The target is epoxide hydrolase EphG, from Mycobacteriaceae.

Target sequence: MTYSTLELAALTPAQTVTRFLEAAQNGDTDFAESVLDENLVYQNVGLPTIHGRRAALKVFEPLKRPGFGFEVQIHRTTTNGNTVMNERHDAIVLGPLRLQFWVCGVFEVSDRGTITLWRDYFDMFDMFKATLRGLIAIPLPALRPSF

Starting antibody Fv, with each chain numbered sequentially: VH: EVQLVESGGGLVQPGGSLRLSCAASGFTLSKDVMNWVRQAPGKGLEWVGEIDEHNSKLTTHYAESVKGRFTISRDDSKNSLYLQMNSLKTEDTAVYYCAREKVEQRSGDDTPLPSDPWGQGTTVTVSS VL: DIVMTQTPLSLSVTPGQPASISCKSSQSVLSELGITFLNWVLQKPGQSPQRLIYEGSRRDSGVPDRFSGSGSGTDFTLKISRVEAEDVGVYYCMQYYNGQTFGQGTKLEIK

Modelled complex:
Amino acid sequence: MTYSTLELAALTPAQTVTRFLEAAQNGDTDFAESVLDENLVYQNVGLPTIHGRRAALKVFEPLKRPGFGFEVQIHRTTTNGNTVMNERHDAIVLGPLRLQFWVCGVFEVSDRGTITLWRDYFDMFDMFKATLRGLIAIPLPALRPSF
Amino acid sequence: EVQLVESGGGLVQPGGSLRLSCAASGFTLSKDVMNWVRQAPGKGLEWVGEIDEHNSKLTTHYAESVKGRFTISRDDSKNSLYLQMNSLKTEDTAVYYCAREKVEQRSGDDTPLPSDPWGQGTTVTVSS
Amino acid sequence: DIVMTQTPLSLSVTPGQPASISCKSSQSVLSELGITFLNWVLQKPGQSPQRLIYEGSRRDSGVPDRFSGSGSGTDFTLKISRVEAEDVGVYYCMQYYNGQTFGQGTKLEIK
């Protein structure tokens, strides 16, 4: 399904970002691909920048497998013009492994209703702890993190 | 300021062809959804077609009454919109307007969109 | 094609009195994202058309607040709380959900 330009632009920046994250979680590939700008800048601070919608979507390709996925719990969202910031937990699900960690995101949304910047900040020590907990929880399911 | 100027109208016989132009100034035509709308003498408004580009994919859409006979195009270097009209019929007689549907991301403070200008129109008369 | 039907087709109103124009679509013009694809357009005598209302109920910048749009899915209404002499002209509803289709127009005159 293809969304029209006028339909996408009618969303507020906060709605665009929130619906994008929900689409990514729910596997709504059509909406996710429609709202990512062709020239998207995708950043995970501390790692190399990924340029372009196509390259960014390839990062998420492995999560399409059965038992794999992306989940998000947004705690708060604020905007300044076309800039959206949110505080959330993300979970990367890789079968029995669930990596759950804190994220602060900064997004830019264009006048045409597309996301041109997606920059996530997360703490590397929190990520280490999340990885350790995720691995320990494989043989000990009671320790598996949840929202 | 934003301005649209239509030209190229005239008198043509049934079965003939005519090309209308719309010169845009004050905005970049390729950033918005552009339309042709016509109005027959003493009648209401009738949509002719649209052209838009989203994520580098150009699309056009036409009213059934003109599909297959009319073609909308644009020249971004001249910031101009075109309507190629072929196989003209007497019922195509009208004033033709180009119009912008501005694409602007909805603000969080709910700011209204500006009123979009239409051109002054160019007259096409199809008559024997 | 989505057919837009306006009633009345002509309306004569005493200045200062309210006016109401109905528009009905043959199909819903509400998108999957919850956006209502309906415009109200005014063509004053001797002028090019101008948009007044978009998304069913949102006024363009500079449009007086005496104009209001309402409705859902298939039934839409434009109201003018107090008609002024400058409001004369032909009012069109227009859907832009699938292509575009105008209603027949409603001619507003001052009594």
């Amino acid at each position: 399904m293809t969304y029209s330009t006028l339909e996408l632009a009618a969303l507020t920046p906060a709605q665009t970002v929130t619906r994008f994250l929900e689409a990514a979680q729910n596997g709504d590939t059509d909406f996710a691909e429609s709202v990512l700008d062709e020239n998207l800048v995708y950043q995970n601070v501390g790692l190399p920048t990924i340029h372009g919608r196509r390259a960014a979507l390839k990062v998420f390709e492995p999560l399409k497998r059965p038992g794999f996925g992306f989940e998000v719990q947004i705690h708060r969202t604020t905007t300044n013009g076309n800039t959206v910031m949110n505080e959330r937990h993300d979970a990367i699900v890789l079968g029995p492994l669930r990596l759950q960690f804190w994220v602060c995101g900064v997004f830019e949304v264009s006048d045409r209703g597309t996301i041109t910047l997606w920059r996530d900040y997360f703490d590397m020590f929190d990520m280490f702890k999340a990885t350790l907990r995720g691995l320990i929880a494989i043989p000990l399911p009671a320790l598996r993190p949840s929202f | 300021e934003v301005q649209l100027v239509e030209s190229g109208g005239g008198l043509v016989q049934p079965g003939g062809s005519l090309r209308l132009s719309c010169a845009a100034s004050g905005f970049t035509l390729s950033k918005d959804v552009m339309n042709w709308v016509r109005q027959a003498p003493g009648k209401g408004l009738e949509w002719v077609g649209e052209i838009d580009e989203h994520n580098s994919k150009l699309t056009t859409h036409y009213a059934e009454s003109v599909k297959g006979r009319f073609t909308i195009s644009r020249d971004d270097s001249k910031n101009s919109l075109y309507l190629q009209m072929n196989s003209l019929k007497t019922e195509d007689t009208a004033v033709y307007y180009c119009a912008r549907e501005k694409v602007e991301q909805r603000s969080g403070d709910d700011t209204p969109l500006p009123s979009d200008p239409w051109g002054q129109g160019t007259t096409v008369t199809v008559s024997s | 094609d989505i057919v837009m039907t306006q009633t009345p087709l002509s309306l004569s109103v005493t200045p200062g009195q309210p006016a109401s124009i109905s528009c009905k679509s043959s199909q819903s013009v509400l998108s999957e994202l919850g956006i209502t694809f309906l415009n109200w357009v005014l063509q004053k005598p001797g002028q090019s058309p101008q948009r007044l209302i978009y998304e069913g109920s949102r006024r363009d910048s500079g449009v007086p607040d005496r104009f209001s749009g309402s409705g859902s899915g298939t039934d839409f209404t434009l109201k003018i709380s107090r008609v002024e002499a400058e409001d004369v002209g032909v009012y069109y509803c227009m859907q832009y959900y699938n292509g575009q289709t105008f209603g027949q127009g409603t001619k507003l005159e001052i009594k």

All structures and changes in binding described here are computed predictions, not measurements.

## Heavy V103→E

Problem: What happens when heavy V103, in CDR-H3, becomes glutamate?

Solution: Predicted binding is far weaker. Valine rests against target T5 and R112, whereas the mutant cannot be placed reliably on the target. Burying a charge here is probably costly, even near an arginine.

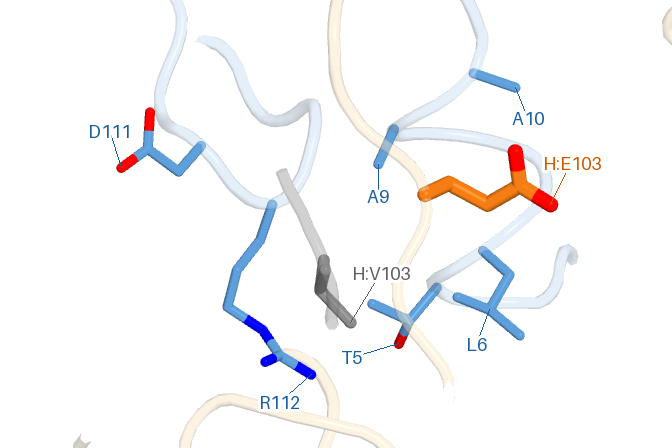
Heavy V103→E overlaid on the earlier pose, with the old side chain gray, the new one orange, and target residues including T5 and R112 blue. The close-ups each come from a single predicted structure, whose polar contacts are dashed; the discussion ignores those that don't recur across predictions.

## Light E32→G

Problem: Does CDR-L1 miss the side chain of light E32 when glycine replaces it?

Solution: The substitution is predicted to be neutral and is not kept. Glutamate lies against target M1, while glycine only grazes target E7 and R19, suggesting that the acid adds little.

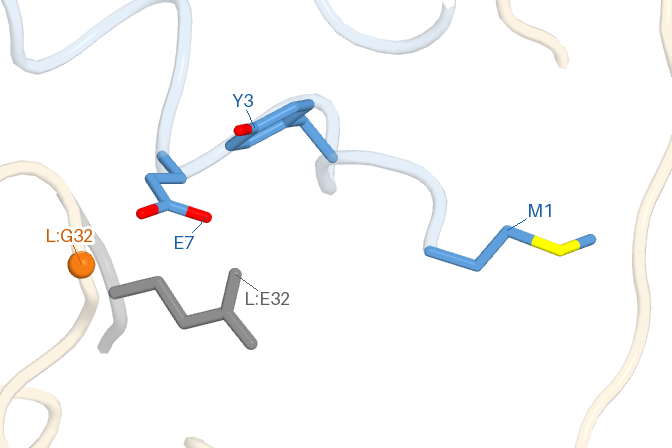
Light E32→G beside target M1, Y3 and E7.

## Heavy G108→D

Problem: How does aspartate fare in place of heavy G108 in CDR-H3?

Solution: Predicted binding is stronger. Glycine hardly reaches target T12, but aspartate meets target T79, on a strand, and hydrogen-bonds to it. This likely gives the loop another anchor, and heavy D108 joins the working design.

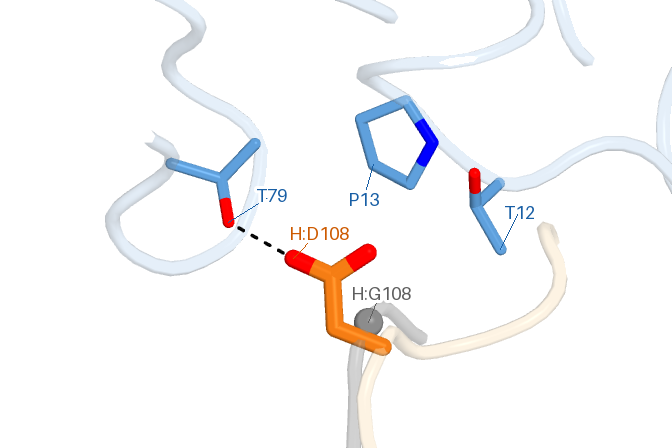
Heavy G108→D with target T12, P13 and T79.

## Heavy D52→Q

Problem: Can glutamine stand in for heavy D52 in CDR-H2?

Solution: The change is predicted to be deleterious. Aspartate hydrogen-bonds to target T5 and forms a salt bridge with target R112, while the longer, uncharged glutamine merely brushes T5. Heavy N55 also loses its bonds to the target backbone. These losses probably explain the result, and aspartate stays.

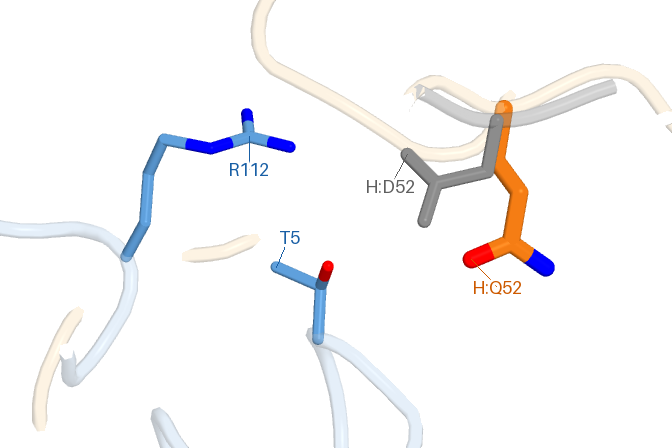
Heavy D52→Q near target T5 and R112.

## Heavy N55→Y

Problem: What does a bulky tyrosine do at heavy N55 in CDR-H2?

Solution: Predicted binding hardly moves. Asparagine hydrogen-bonds to the backbone of target L36 and E38. Tyrosine instead bonds to the backbone of target S34 and leans on target R53. The trade looks even, and asparagine remains.

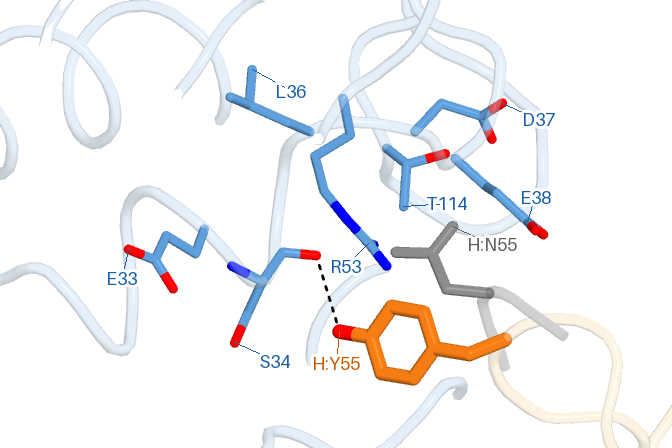
Heavy N55→Y among target S34, L36, E38 and R53.

## Light E32→R

Problem: What if arginine reverses the charge at light E32?

Solution: This is predicted to be beneficial. In the working design, glutamate only skims the target, including its acidic E7. Arginine hydrogen-bonds to the backbone of target T2 and packs against target Y3, while its own backbone bonds to E7. Reach and charge may both help, and light R32 is carried forward.

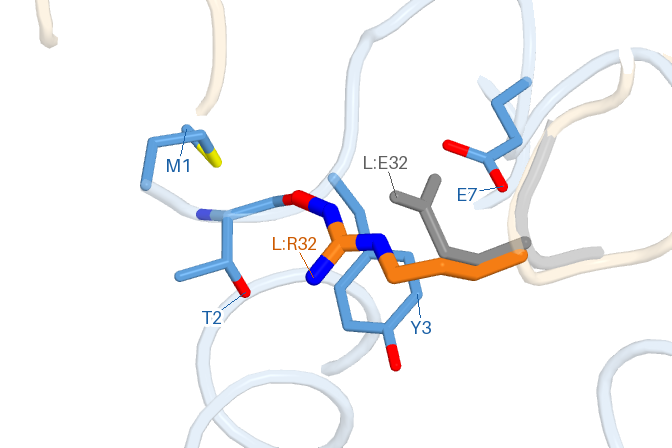
Light E32→R with target M1, T2, Y3 and E7.

## Light I35→V

Problem: Does trimming light I35 to valine matter in CDR-L1?

Solution: Predicted binding is about the same. Both side chains cover target A10, so the extra carbon seems dispensable, although heavy Q105 loses its hydrogen bond to target T16. The working design is unchanged.

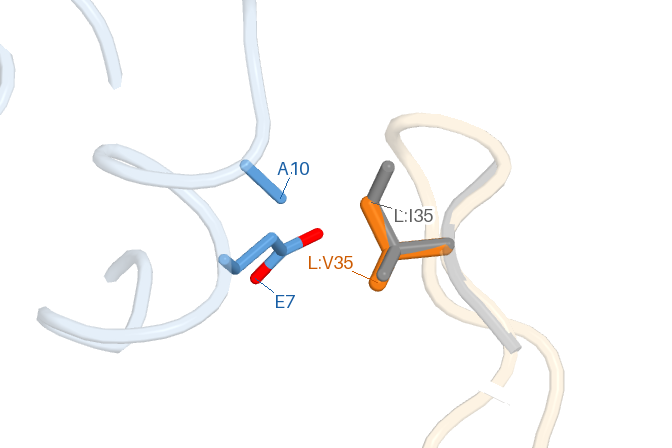
Light I35→V beside target E7 and A10.

## Heavy N55→H and Q105→R

Problem: How do histidine at heavy 55 and arginine at heavy 105, in CDR-H3, fare together?

Solution: The pair weakens predicted binding and is dropped. Histidine hydrogen-bonds to target R53 in place of the L36 and E38 backbone. Arginine bonds to target N82 but gives up glutamine's bonds to target L11, T12, T16 and G113. Neither substitution can be blamed alone.

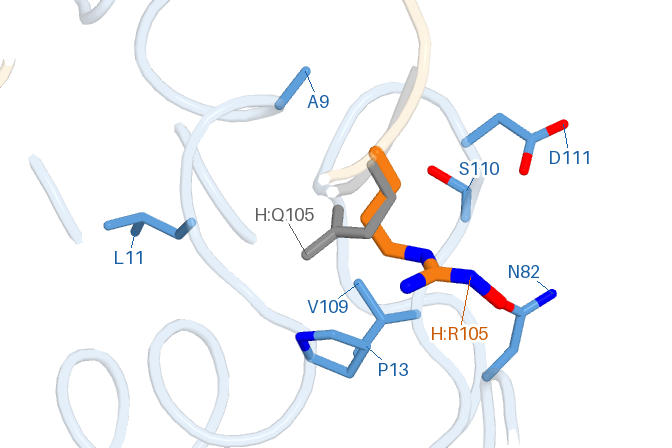
Heavy Q105→R among target P13, N82, V109 and D111.

## Heavy D32→Q and S56→H

Problem: What follows from pairing glutamine at heavy 32 in CDR-H1 with histidine at heavy 56 in CDR-H2?

Solution: This mutant is predicted to bind more weakly and is set aside. Heavy 32 scarcely meets target R112 in either form. Histidine rests on target E38 without serine's hydrogen bond, and heavy H54 and Q105 lose bonds to target S34 and T16, respectively. The two substitutions' effects cannot be separated.

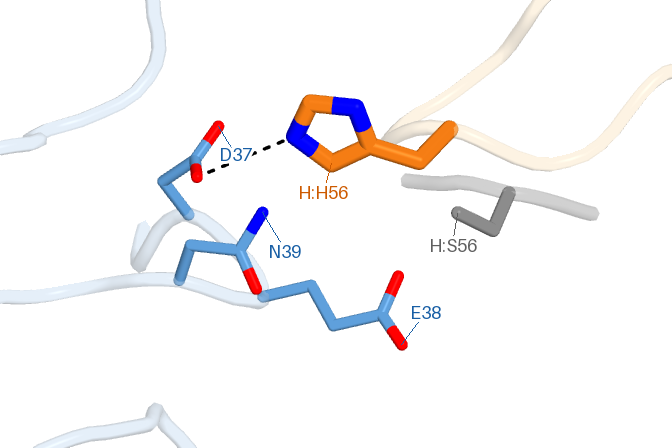
Heavy S56→H near target D37, E38 and N39.

## Light F37→W

Problem: How does tryptophan's larger ring suit light 37 in CDR-L1?

Solution: Predicted binding weakens, so the substitution is not kept. Phenylalanine contacts target E7, and tryptophan adds target L6. However, light S31 stops packing against E7 and some heavy-chain contacts disappear, suggesting that the bulk unsettles the fit.

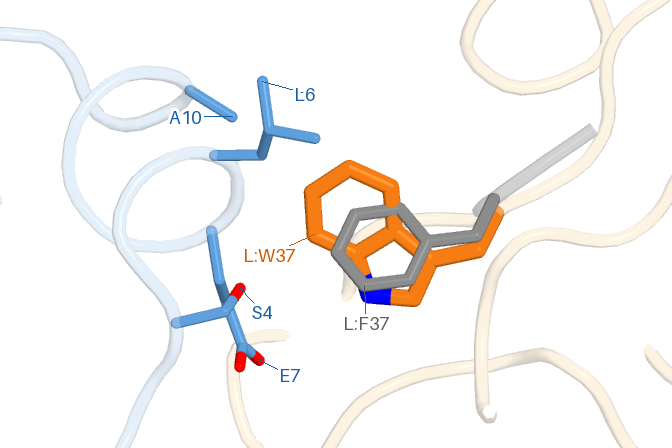
Light F37→W with target S4, L6, E7 and A10.

## Heavy N55→E

Problem: What does a negative charge do at heavy 55?

Solution: The predicted effect is neutral, and asparagine stays. Glutamate trades bonds to the target backbone for a salt bridge with target R53. It also sits near the like-charged target E38, which loses its bond to heavy S56. Gains and losses appear to cancel.

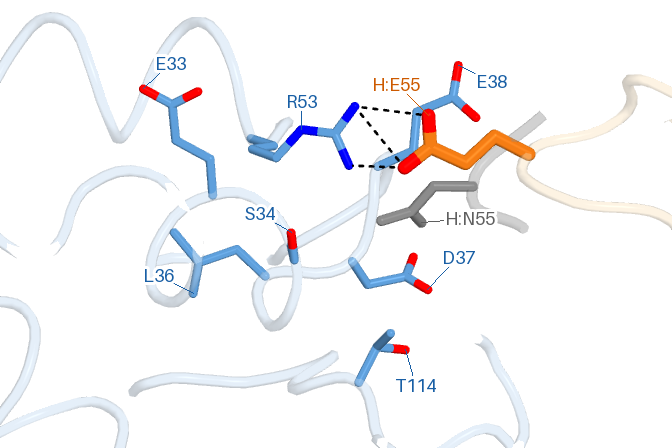
Heavy N55→E among target L36, E38 and R53.

## Light I35→Q

Problem: How does polar glutamine compare with isoleucine at light 35?

Solution: It is predicted to be deleterious and is left out. Glutamine still covers target A10 and adds a bond to the backbone of target E7. Light S31, R32 and L33 lose their earlier hydrogen bonds to E7, which apparently outweighs a new salt bridge between light R32 and E7.

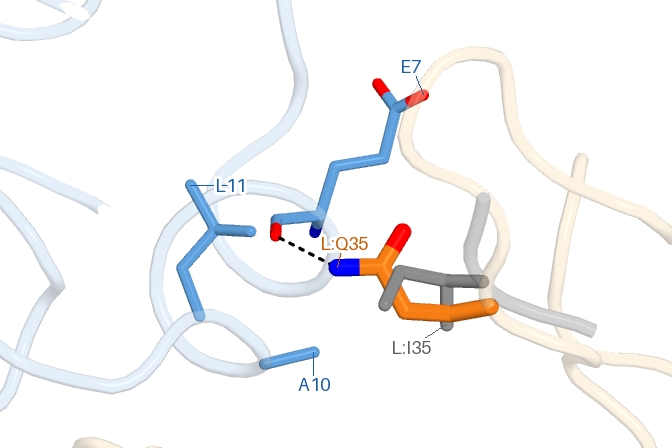
Light I35→Q beside target E7, A10 and L11.

## Heavy K102→R

Problem: Are lysine and arginine interchangeable at heavy 102 in CDR-H3?

Solution: Arginine gives weaker predicted binding, so lysine remains. Both only graze target L6, and the contacts do not explain the difference.

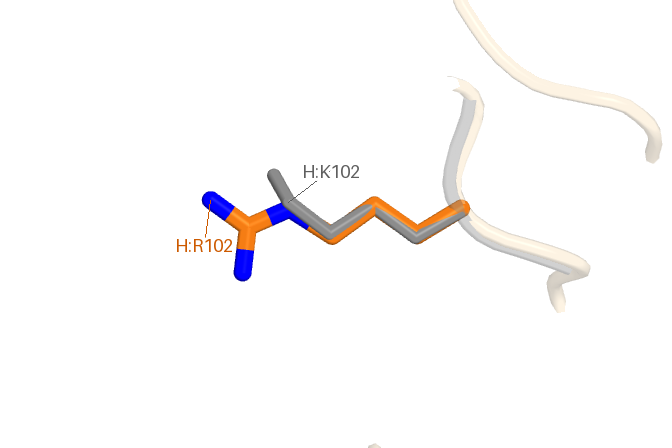
Heavy K102→R, with no target residue close enough to draw.

## Heavy Q105→N

Problem: What comes of shortening heavy Q105 to asparagine?

Solution: Predicted binding holds steady, and glutamine is retained. Asparagine keeps the packing against target P13 and D111 and the backbone bond to D111. New hydrogen bonds to target N82 and S110 seem to offset those lost to target L11, T12, T16 and G113.

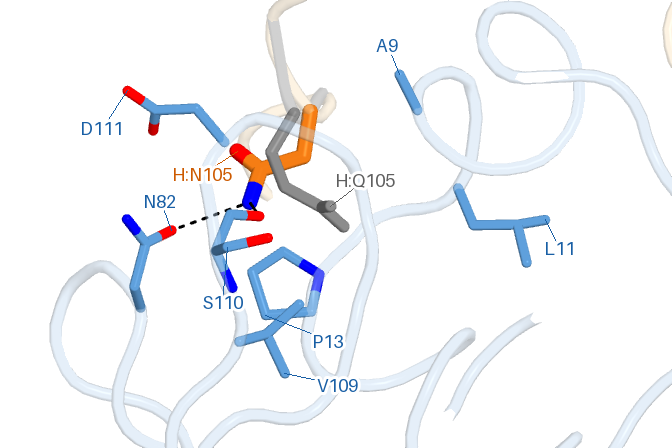
Heavy Q105→N among target P13, N82, S110 and D111.

## Light I35→V and Q100→R

Problem: What if valine at light 35 comes with arginine at light 100 in CDR-L3?

Solution: Together they are predicted to be beneficial, and both enter the working design. Valine keeps the contact with target A10 and adds target E7. It was neutral alone, which points to arginine or the combination. Arginine only brushes target L6, where glutamine had no steady contact, so the mechanism is unclear.

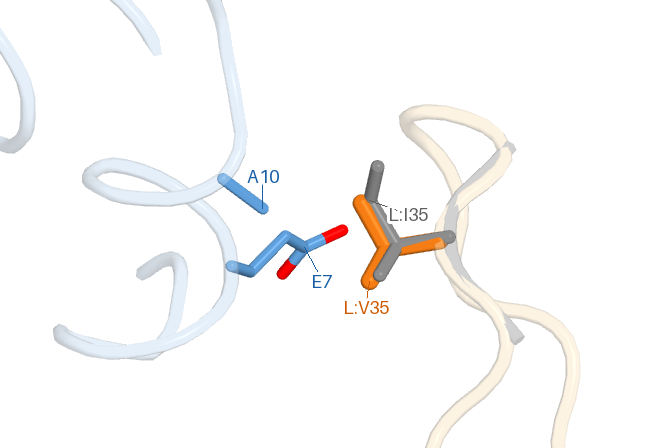
Light I35→V in the double mutant, near target E7 and A10.

## Light F37→L

Problem: How does leucine fare in place of the ring at light 37?

Solution: Predicted binding strengthens, and leucine is kept. It still lies against target E7, while light L33 gains contact with target L8 and heavy Q105 regains its bond to target T16. Given the tryptophan result, a smaller side chain plausibly lets the interface settle.

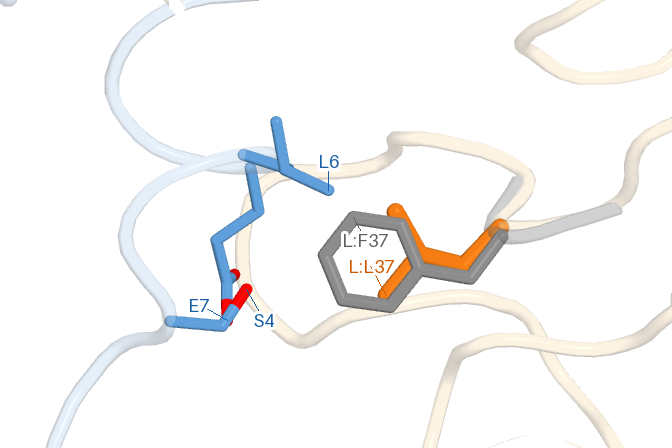
Light F37→L beside target S4, L6 and E7.

## The final design

The best design carries heavy G108→D and light E32→R, I35→V, F37→L and Q100→R. Its predicted binding is far stronger than that of the start.

Final sequence: VH: EVQLVESGGGLVQPGGSLRLSCAASGFTLSKDVMNWVRQAPGKGLEWVGEIDEHNSKLTTHYAESVKGRFTISRDDSKNSLYLQMNSLKTEDTAVYYCAREKVEQRSDDDTPLPSDPWGQGTTVTVSS VL: DIVMTQTPLSLSVTPGQPASISCKSSQSVLSRLGVTLLNWVLQKPGQSPQRLIYEGSRRDSGVPDRFSGSGSGTDFTLKISRVEAEDVGVYYCMQYYNGRTFGQGTKLEIK

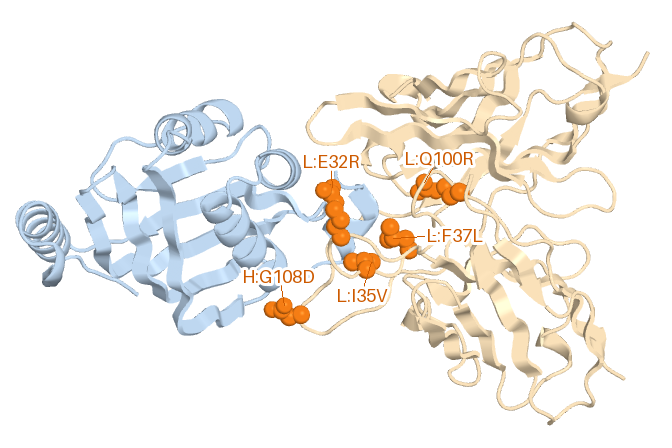
The final complex, with the target pale blue, the binder pale orange and the changed side chains as orange spheres.

## What EphG wants from a binder

Around target T5 and R112, the predictions favor a short acid at heavy 52 and a compact hydrophobic valine at heavy 103. They also favor an aspartate at heavy 108 to reach target T79, and an amide of either length at heavy 105, against target P13 and D111. Heavy 55, near target E38 and R53, tolerates asparagine, tyrosine or glutamate.

Along the target's N-terminus and first helix, predicted binding is best with arginine at light 32, a small hydrophobic residue at light 35 over target A10, and leucine at light 37. Arginine at light 100 is favored alongside light V35.

The predictions argue most strongly against glutamate at heavy 103. They also disfavor glutamine at heavy 52 or light 35, tryptophan at light 37, arginine at heavy 102, and both heavy-chain double mutants.